Designing a nanobody against an ArnR1-like winged helix protein

The target is an ArnR1-like winged helix-turn-helix domain-containing protein from Orenia metallireducens, or possibly one domain of it.

Target sequence: MNSFTSTFSSINESKILKCLYFSYQPNYIYRMKEKGFNKIDLLRTLEKALEHGLVQIDLHEYNSDKNIVCLTSKGKRYVESMLKDNVV

The binder is a nanobody of 121 residues, numbered sequentially along the chain rather than by an antibody scheme.

Starting sequence: QVQLVESGGGLVQAGGSLRLSCAASGFTVSTNSMWWYRQAPGKEREWVAAIFPKLPRTWYADSVKGRFTISRDNAKNTVYLQMNSLKPEDTAVYYCNVIRYSNLNSYTEYWGQGTQVTVSA

Computed backbone of the complex, before any changes:
Amino acid sequence: MNSFTSTFSSINESKILKCLYFSYQPNYIYRMKEKGFNKIDLLRTLEKALEHGLVQIDLHEYNSDKNIVCLTSKGKRYVESMLKDNVV
Amino acid sequence: QVQLVESGGGLVQAGGSLRLSCAASGFTVSTNSMWWYRQAPGKEREWVAAIFPKLPRTWYADSVKGRFTISRDNAKNTVYLQMNSLKPEDTAVYYCNVIRYSNLNSYTEYWGQGTQVTVSA
């Protein structure tokens, strides 16, 4: 058995949240995978984001890969803060 | 202290079924994502299935969709992996895994010791 500690600030986690911010189309889970995101990283990032109120999810009745992910107002502000830090 | 203990592995013929259990202590399974991984001899550990409290759907690797079902029993603080239509390719040590979050910038990941599943032709 093993345990270890990591941070939320991984480059893949940031890219996923930025993708949601800039997307012009519904962010289906399966479409996020098509954009090149590893499914494990996607699911772990979305769990963290949901836990912290950054996203909400429209559920598909029969297929979780068709769930739609949207940033909340808090999530949008979080990404905007992230983007401002990158400008400096 | 967080512990995960897998059980239910064994030898089974192709086409058969097994149910794996992951008994958890030190945290509540209903409020944490719970994950199954497997590792076959000479291969990298691969993800199999996950169940989430706030992503309320189960998720599966493509290789097991339709054959495996992840579930949980909150009263027993236990997660299950029901494995049907087993194939020799499913032979592996199966591990359960939990991630526990403390804030946006930190989490801790725990693993069990694993249970062996062997599928004979």

The site centres on the target's helical stretch from Lys39 to His52, where charged residues such as Arg44, Glu47 and Glu51 mingle with Leu43 and Leu50. The nanobody's CDR2 loop extends toward the target's Ile57 and Leu59, while CDR3 reaches its N-terminal segment.

Every structure and outcome here is a computed prediction, not a laboratory measurement. Each round makes one change to the incumbent, the best design so far.

We begin in the binder's CDR3, where Ser102 has no steady contact with the target. Is predicted binding up, down or flat after S102E?

Result: Down. The model cannot place the variant with confidence. No contact of the serine explains this, though an added charge may be unwelcome here.

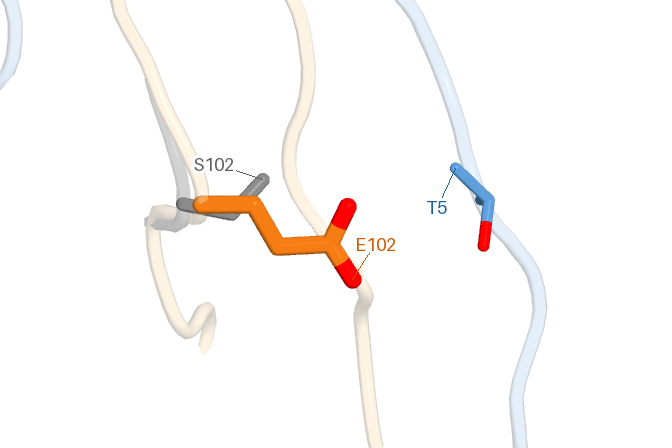
S102E near the target's Thr5, with the old side chain in gray, the new one in orange and the target in blue. Only one of the repeated predictions is pictured each time, with dashes for its possible hydrogen bonds; some don't hold up in repeat predictions, and the text doesn't count them.

The binder's Asn105, also in CDR3, grazes the target's Ser6, Thr7 and Phe8. How would you characterise the effect of N105Y?

Result: Unfavourable; predicted binding suffers. No reliable pose emerges, perhaps because a large ring crowds the target's N-terminal segment.

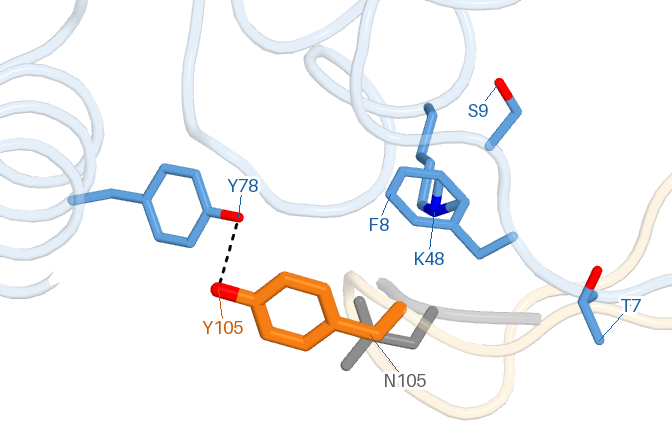
N105Y with the target's Thr7, Phe8, Ser9, Lys48 and Tyr78.

Ile99 in CDR3 rests against the target's Arg44. True or false: relative to the incumbent, I99D would favour binding?

Result: False; it is predicted to disfavour binding, and the placement becomes uncertain. An acid beside an arginine sounds attractive, but arginine also has a hydrocarbon stem, and covering it may be worth more than offering a charge.

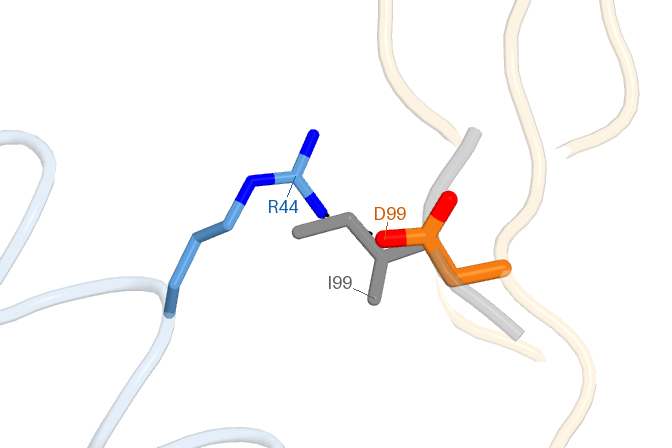
I99D and the target's Arg44.

In CDR2, Lys54 lies against the target's Leu50 and forms a salt bridge with its Glu51. Would the K54R variant be preferred over the incumbent?

Result: No, the incumbent is predicted to bind better. The variant has no dependable pose. Since the charge is preserved, arginine's broader tip may be the difficulty.

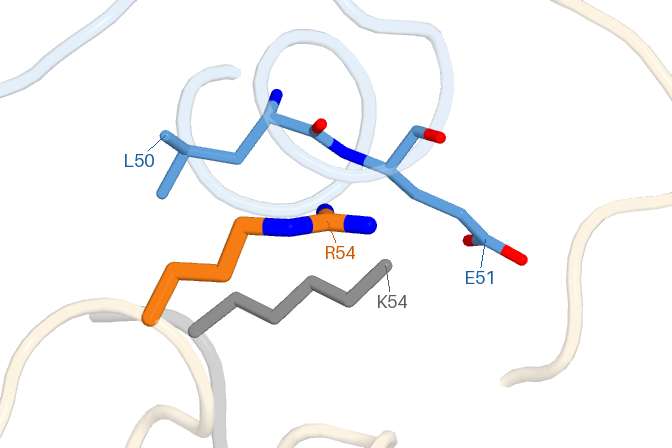
K54R beside the target's Leu50 and Glu51.

The binder's Asn97, at the base of CDR3, hydrogen-bonds to the target's Arg44. After N97D, does predicted binding go up, go down or stay flat?

Result: Down. The model no longer settles on an arrangement. Aspartate has nearly the same shape, so the neutral amide probably matters: a charge is costly to shield from water, and aspartate cannot donate a hydrogen bond.

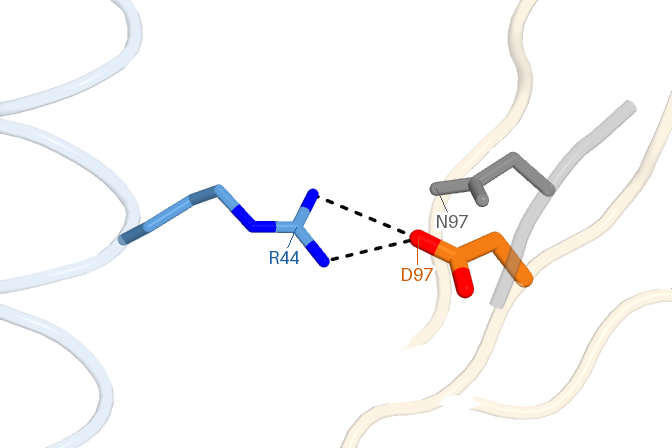
N97D facing the target's Arg44.

Stay with Asn97 and its hydrogen bond to the target's Arg44. What is the effect of N97Q?

Result: Unfavourable; modelled binding weakens, again without a trustworthy pose. Glutamine keeps the amide but adds a carbon. Together, the two variants suggest that this position needs both neutrality and short reach.

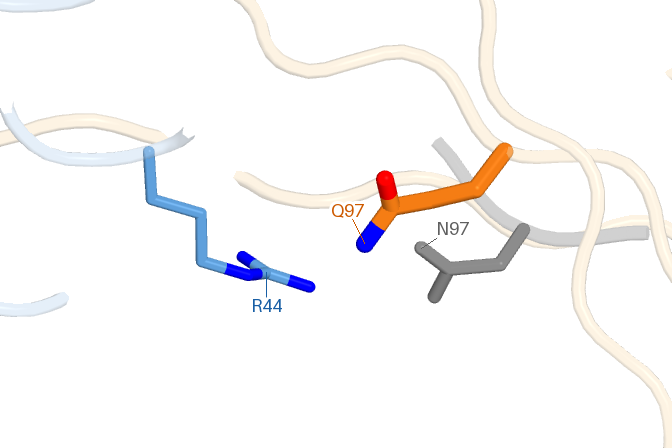
N97Q facing the target's Arg44.

Glu109 in CDR3 touches the target's Phe4, shares a backbone hydrogen bond with it, and forms a salt bridge with the target's Arg44. True or false: E109Q would favour binding?

Result: False; the prediction is for weaker binding, with the docking left in doubt. Glutamine offers the same backbone and a similar size, so losing the negative charge is the likely cause.

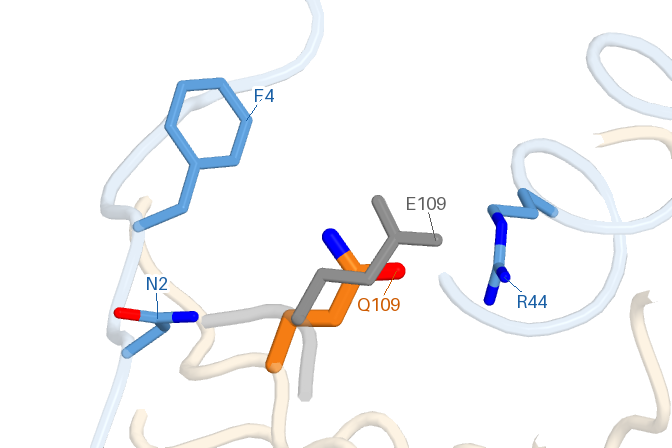
E109Q with the target's Asn2, Phe4 and Arg44.

Arg57 in the binder's CDR2 makes no lasting contact with the target. Would R57L be preferred over the incumbent?

Result: Yes, it is predicted to bind better, and it becomes the incumbent. The new leucine nestles against the target's Ile57 and Leu59, a nonpolar patch that plausibly suits it better than a charged side chain. The binder's Phe52 gains the target's Leu46 and Leu50, and its Ser33 now leans on Glu47. There are costs: the binder's Lys54 loses its salt bridge, and its Leu55 leaves the target's Glu47 and Leu50.

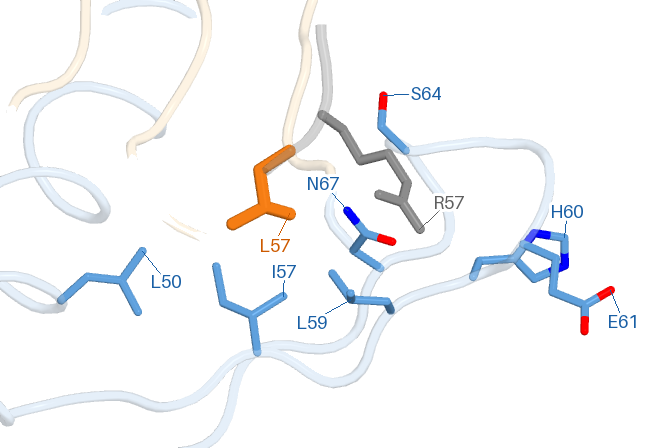
R57L with target residues including Leu50, Ile57 and Leu59.

Phe52 in CDR2 now sits among the target's Leu43, Leu46, Glu47 and Leu50. Up, down or flat: what is predicted for F52Q?

Result: Down, by a wide margin. The model finds no convincing pose. A flexible polar side chain probably cannot replace a broad ring against this leucine-rich surface.

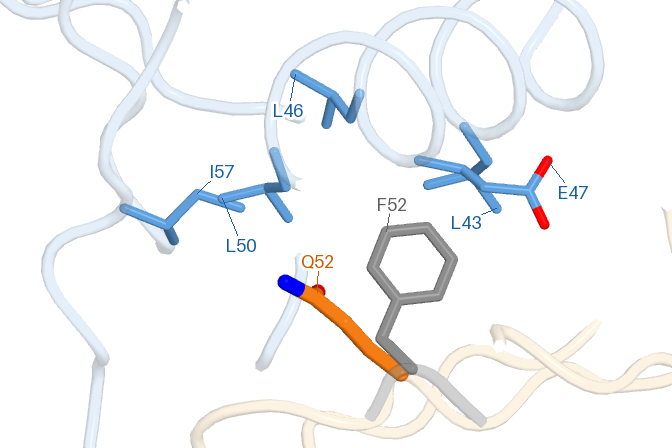
F52Q laid onto the earlier design's pose, with the target's Leu43, Leu46, Glu47, Leu50 and Ile57.

Take the same Phe52, against the same target leucines and Glu47. How would you describe the effect of F52Y?

Result: Favourable; predicted binding improves, and the incumbent now carries R57L+F52Y. Tyrosine stays against the target's Leu46, Glu47 and Leu50 and hydrogen-bonds to the backbone of Leu43 and Glu47. It seems to keep the benefit of the ring while its hydroxyl adds an anchor to the helix.

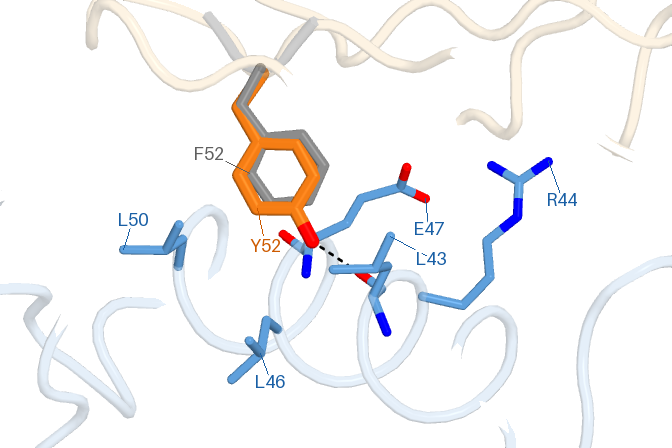
F52Y with the target's Leu43, Arg44, Leu46, Glu47 and Leu50.

The binder's Tyr52 thus supplies both nonpolar contact and hydrogen bonds to the target's backbone. True or false: Y52L would favour binding?

Result: False; it is predicted to disfavour binding strongly, and no credible pose remains. Being hydrophobic is apparently not enough. With both leucine and glutamine far behind, the position appears to want an aromatic ring.

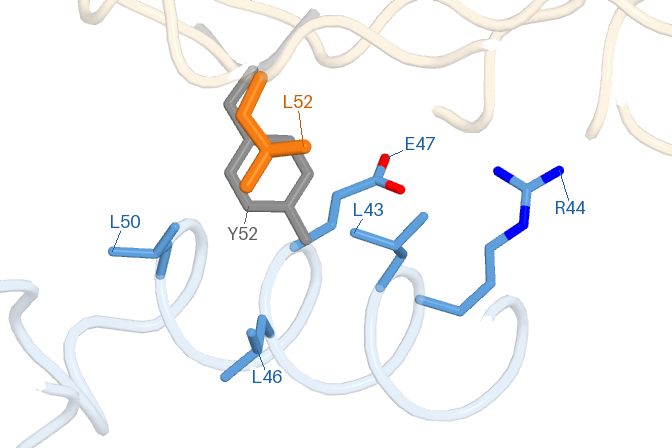
Y52L with the target's Leu43, Arg44, Leu46, Glu47 and Leu50.

Tyr101 in CDR3 contacts the target's Phe8, Glu47, Lys48, Glu51 and His52, and hydrogen-bonds to Glu47. Would Y101S be preferred over the incumbent?

Result: No, the incumbent is expected to bind far better. Serine only brushes the target's Glu51 and His52, and the pose shifts. The binder's Tyr37 gains a hydrogen bond to the target's Arg44, but its Leu104 loses a backbone hydrogen bond to Lys48 and its Tyr107 leaves Phe8. A hydroxyl without the ring's bulk and reach seems insufficient.

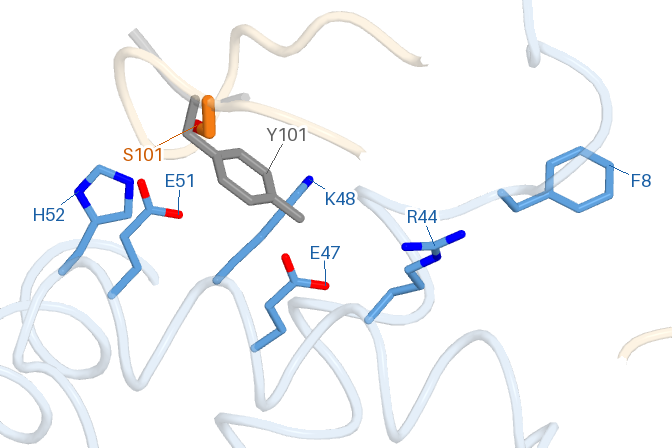
Y101S with the target's Phe8, Arg44, Glu47, Lys48, Glu51 and His52.

Consider Tyr101 again, with its broad contact and its hydrogen bond to the target's Glu47. Is predicted binding up, down or flat after Y101L?

Result: Down, sharply. The variant cannot be positioned reliably. Leucine offers some bulk, but presumably lacks the flat face and polar tip that suit this partly charged surface.

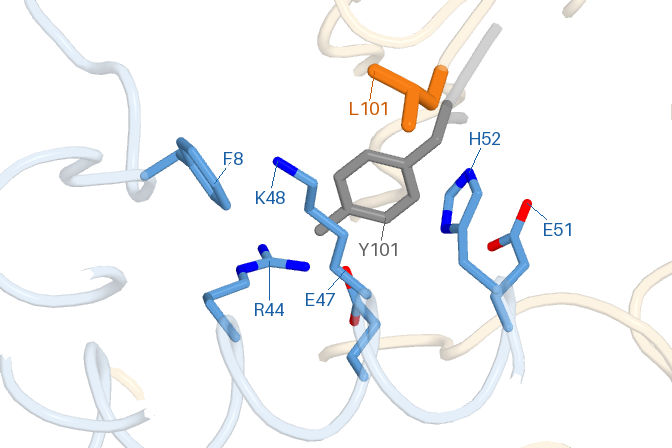
Y101L laid onto the earlier design's pose, with the target's Phe8, Arg44, Glu47, Lys48, Glu51 and His52.

Tyr110, at the end of CDR3, makes only glancing contact with the target's Met1. What effect would you expect from Y110G?

Result: Unfavourable; computed binding suffers. Glycine has no steady target contact, but so small a loss hardly explains the outcome. Removing the ring and freeing the backbone may loosen the loop.

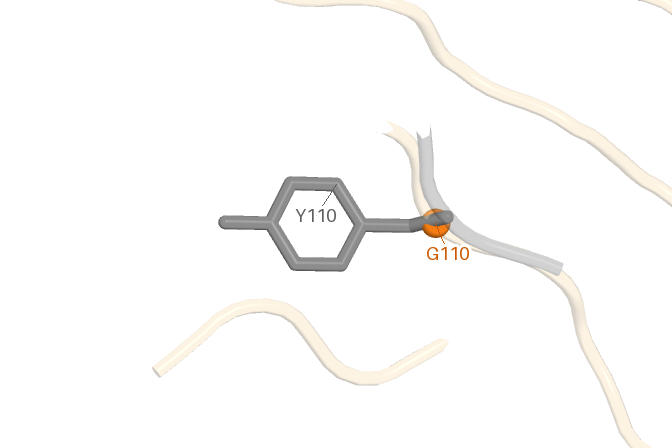
Y110G with the old binder laid onto the new pose and no target residue close enough to draw.

Back to the binder's Tyr101, whose contacts include the target's acidic Glu47 and Glu51. True or false: Y101K would favour binding?

Result: False; it is predicted to disfavour binding, though less severely than serine or leucine. Lysine just skims the target's Glu51, and the pose moves. The binder's Trp59 reaches the target's Asn67, and its Asp62 forms a salt bridge with Lys33 while nearing the like-charged Asp65. Meanwhile the binder's Trp35 and Leu104 lose hydrogen bonds to the target's Glu47 and Lys48 respectively, and its Tyr52 leaves Leu46. A complementary charge appears to be no substitute for the ring.

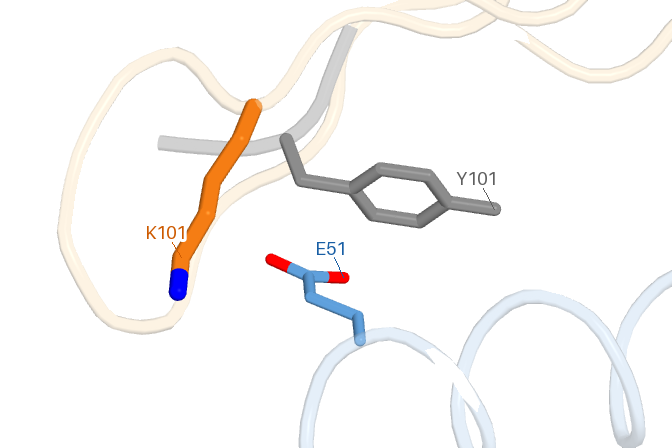
Y101K with the old binder laid onto the new pose, beside the target's Glu51.

Trp35 in CDR1 presses against the target's Ile40, Leu43 and Arg44 and hydrogen-bonds to its Glu47. Would W35F be preferred over the incumbent?

Result: No, the incumbent is predicted to bind much better. The model gives the variant no secure placement. Phenylalanine is smaller and lacks the indole NH that can donate a hydrogen bond; either loss, or both, could be responsible.

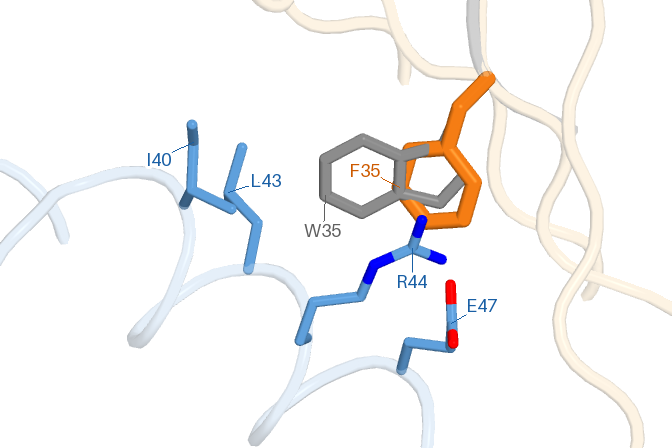
W35F laid onto the earlier design's pose, with the target's Ile40, Leu43, Arg44 and Glu47.

Pro53 in CDR2 has no consistent contact with the target. Does P53W send predicted binding up, send it down or leave it flat?

Result: Up, and it becomes the incumbent. Tryptophan touches the target's Glu51 only lightly, but the binder's Lys54 gains contact with the target's Leu50, and its Leu55 with Leu50 and Ile57. The benefit may be indirect, with the loop settling more closely once proline is replaced.

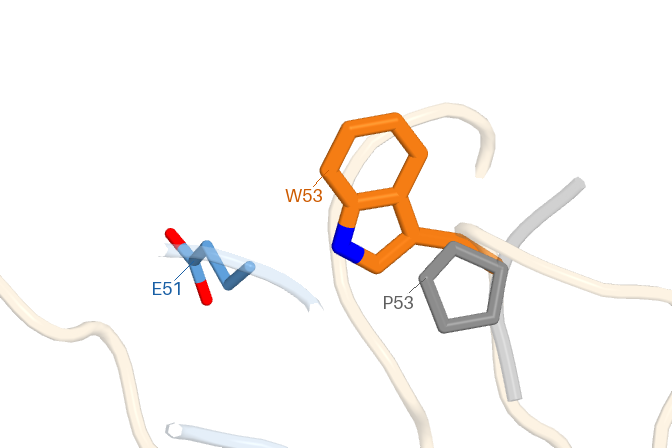
P53W beside the target's Glu51.

The best design overall is therefore R57L+F52Y+P53W, with every retained change in CDR2. It is predicted to bind far better than the starting nanobody, and its modelled interface is confident.

Final sequence: QVQLVESGGGLVQAGGSLRLSCAASGFTVSTNSMWWYRQAPGKEREWVAAIYWKLPLTWYADSVKGRFTISRDNAKNTVYLQMNSLKPEDTAVYYCNVIRYSNLNSYTEYWGQGTQVTVSA

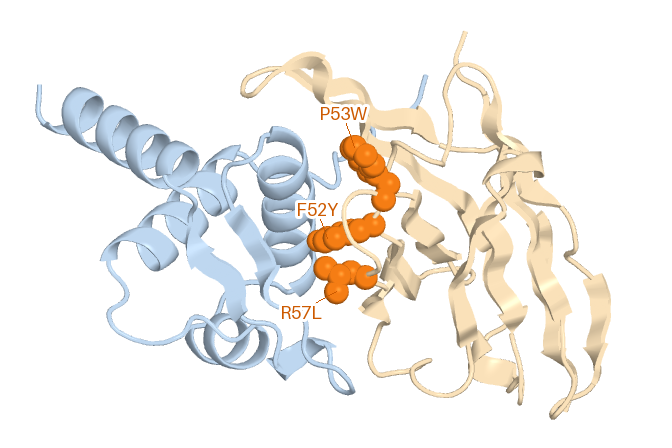
The whole final complex, with the target in pale blue, the binder in pale orange and the side chains that differ from the start as orange spheres.

So what does this target want from a binder? The predictions favour aromatic side chains along its central helical stretch: Trp35, Tyr52 and Tyr101 of the binder each combine a broad ring with a hydrogen bond to the target's Glu47, through its side chain or backbone. They also favour nonpolar cover for the target's Leu50, Ile57 and Leu59, supplied by the binder's Leu55 and Leu57, with tryptophan preferred to proline at binder position 53.

Against the target's Arg44, they favour the short, neutral Asn97 and the nonpolar Ile99. The binder's Glu109 was preferred to glutamine, although in the final model it hydrogen-bonds to the target's Ser6 and Thr7 rather than pairing with Arg44. The binder's framework Trp47 and CDR residues Trp59 and Leu104 also carry contacts, but were never varied.

The predictions discourage shrinking the central aromatics, introducing acids at binder positions 97, 99 or 102, and assuming that a similar residue will serve, as with K54R or N97Q. Even light contact is no licence for change: tyrosine at binder position 105 and glycine at 110 both lowered predicted binding.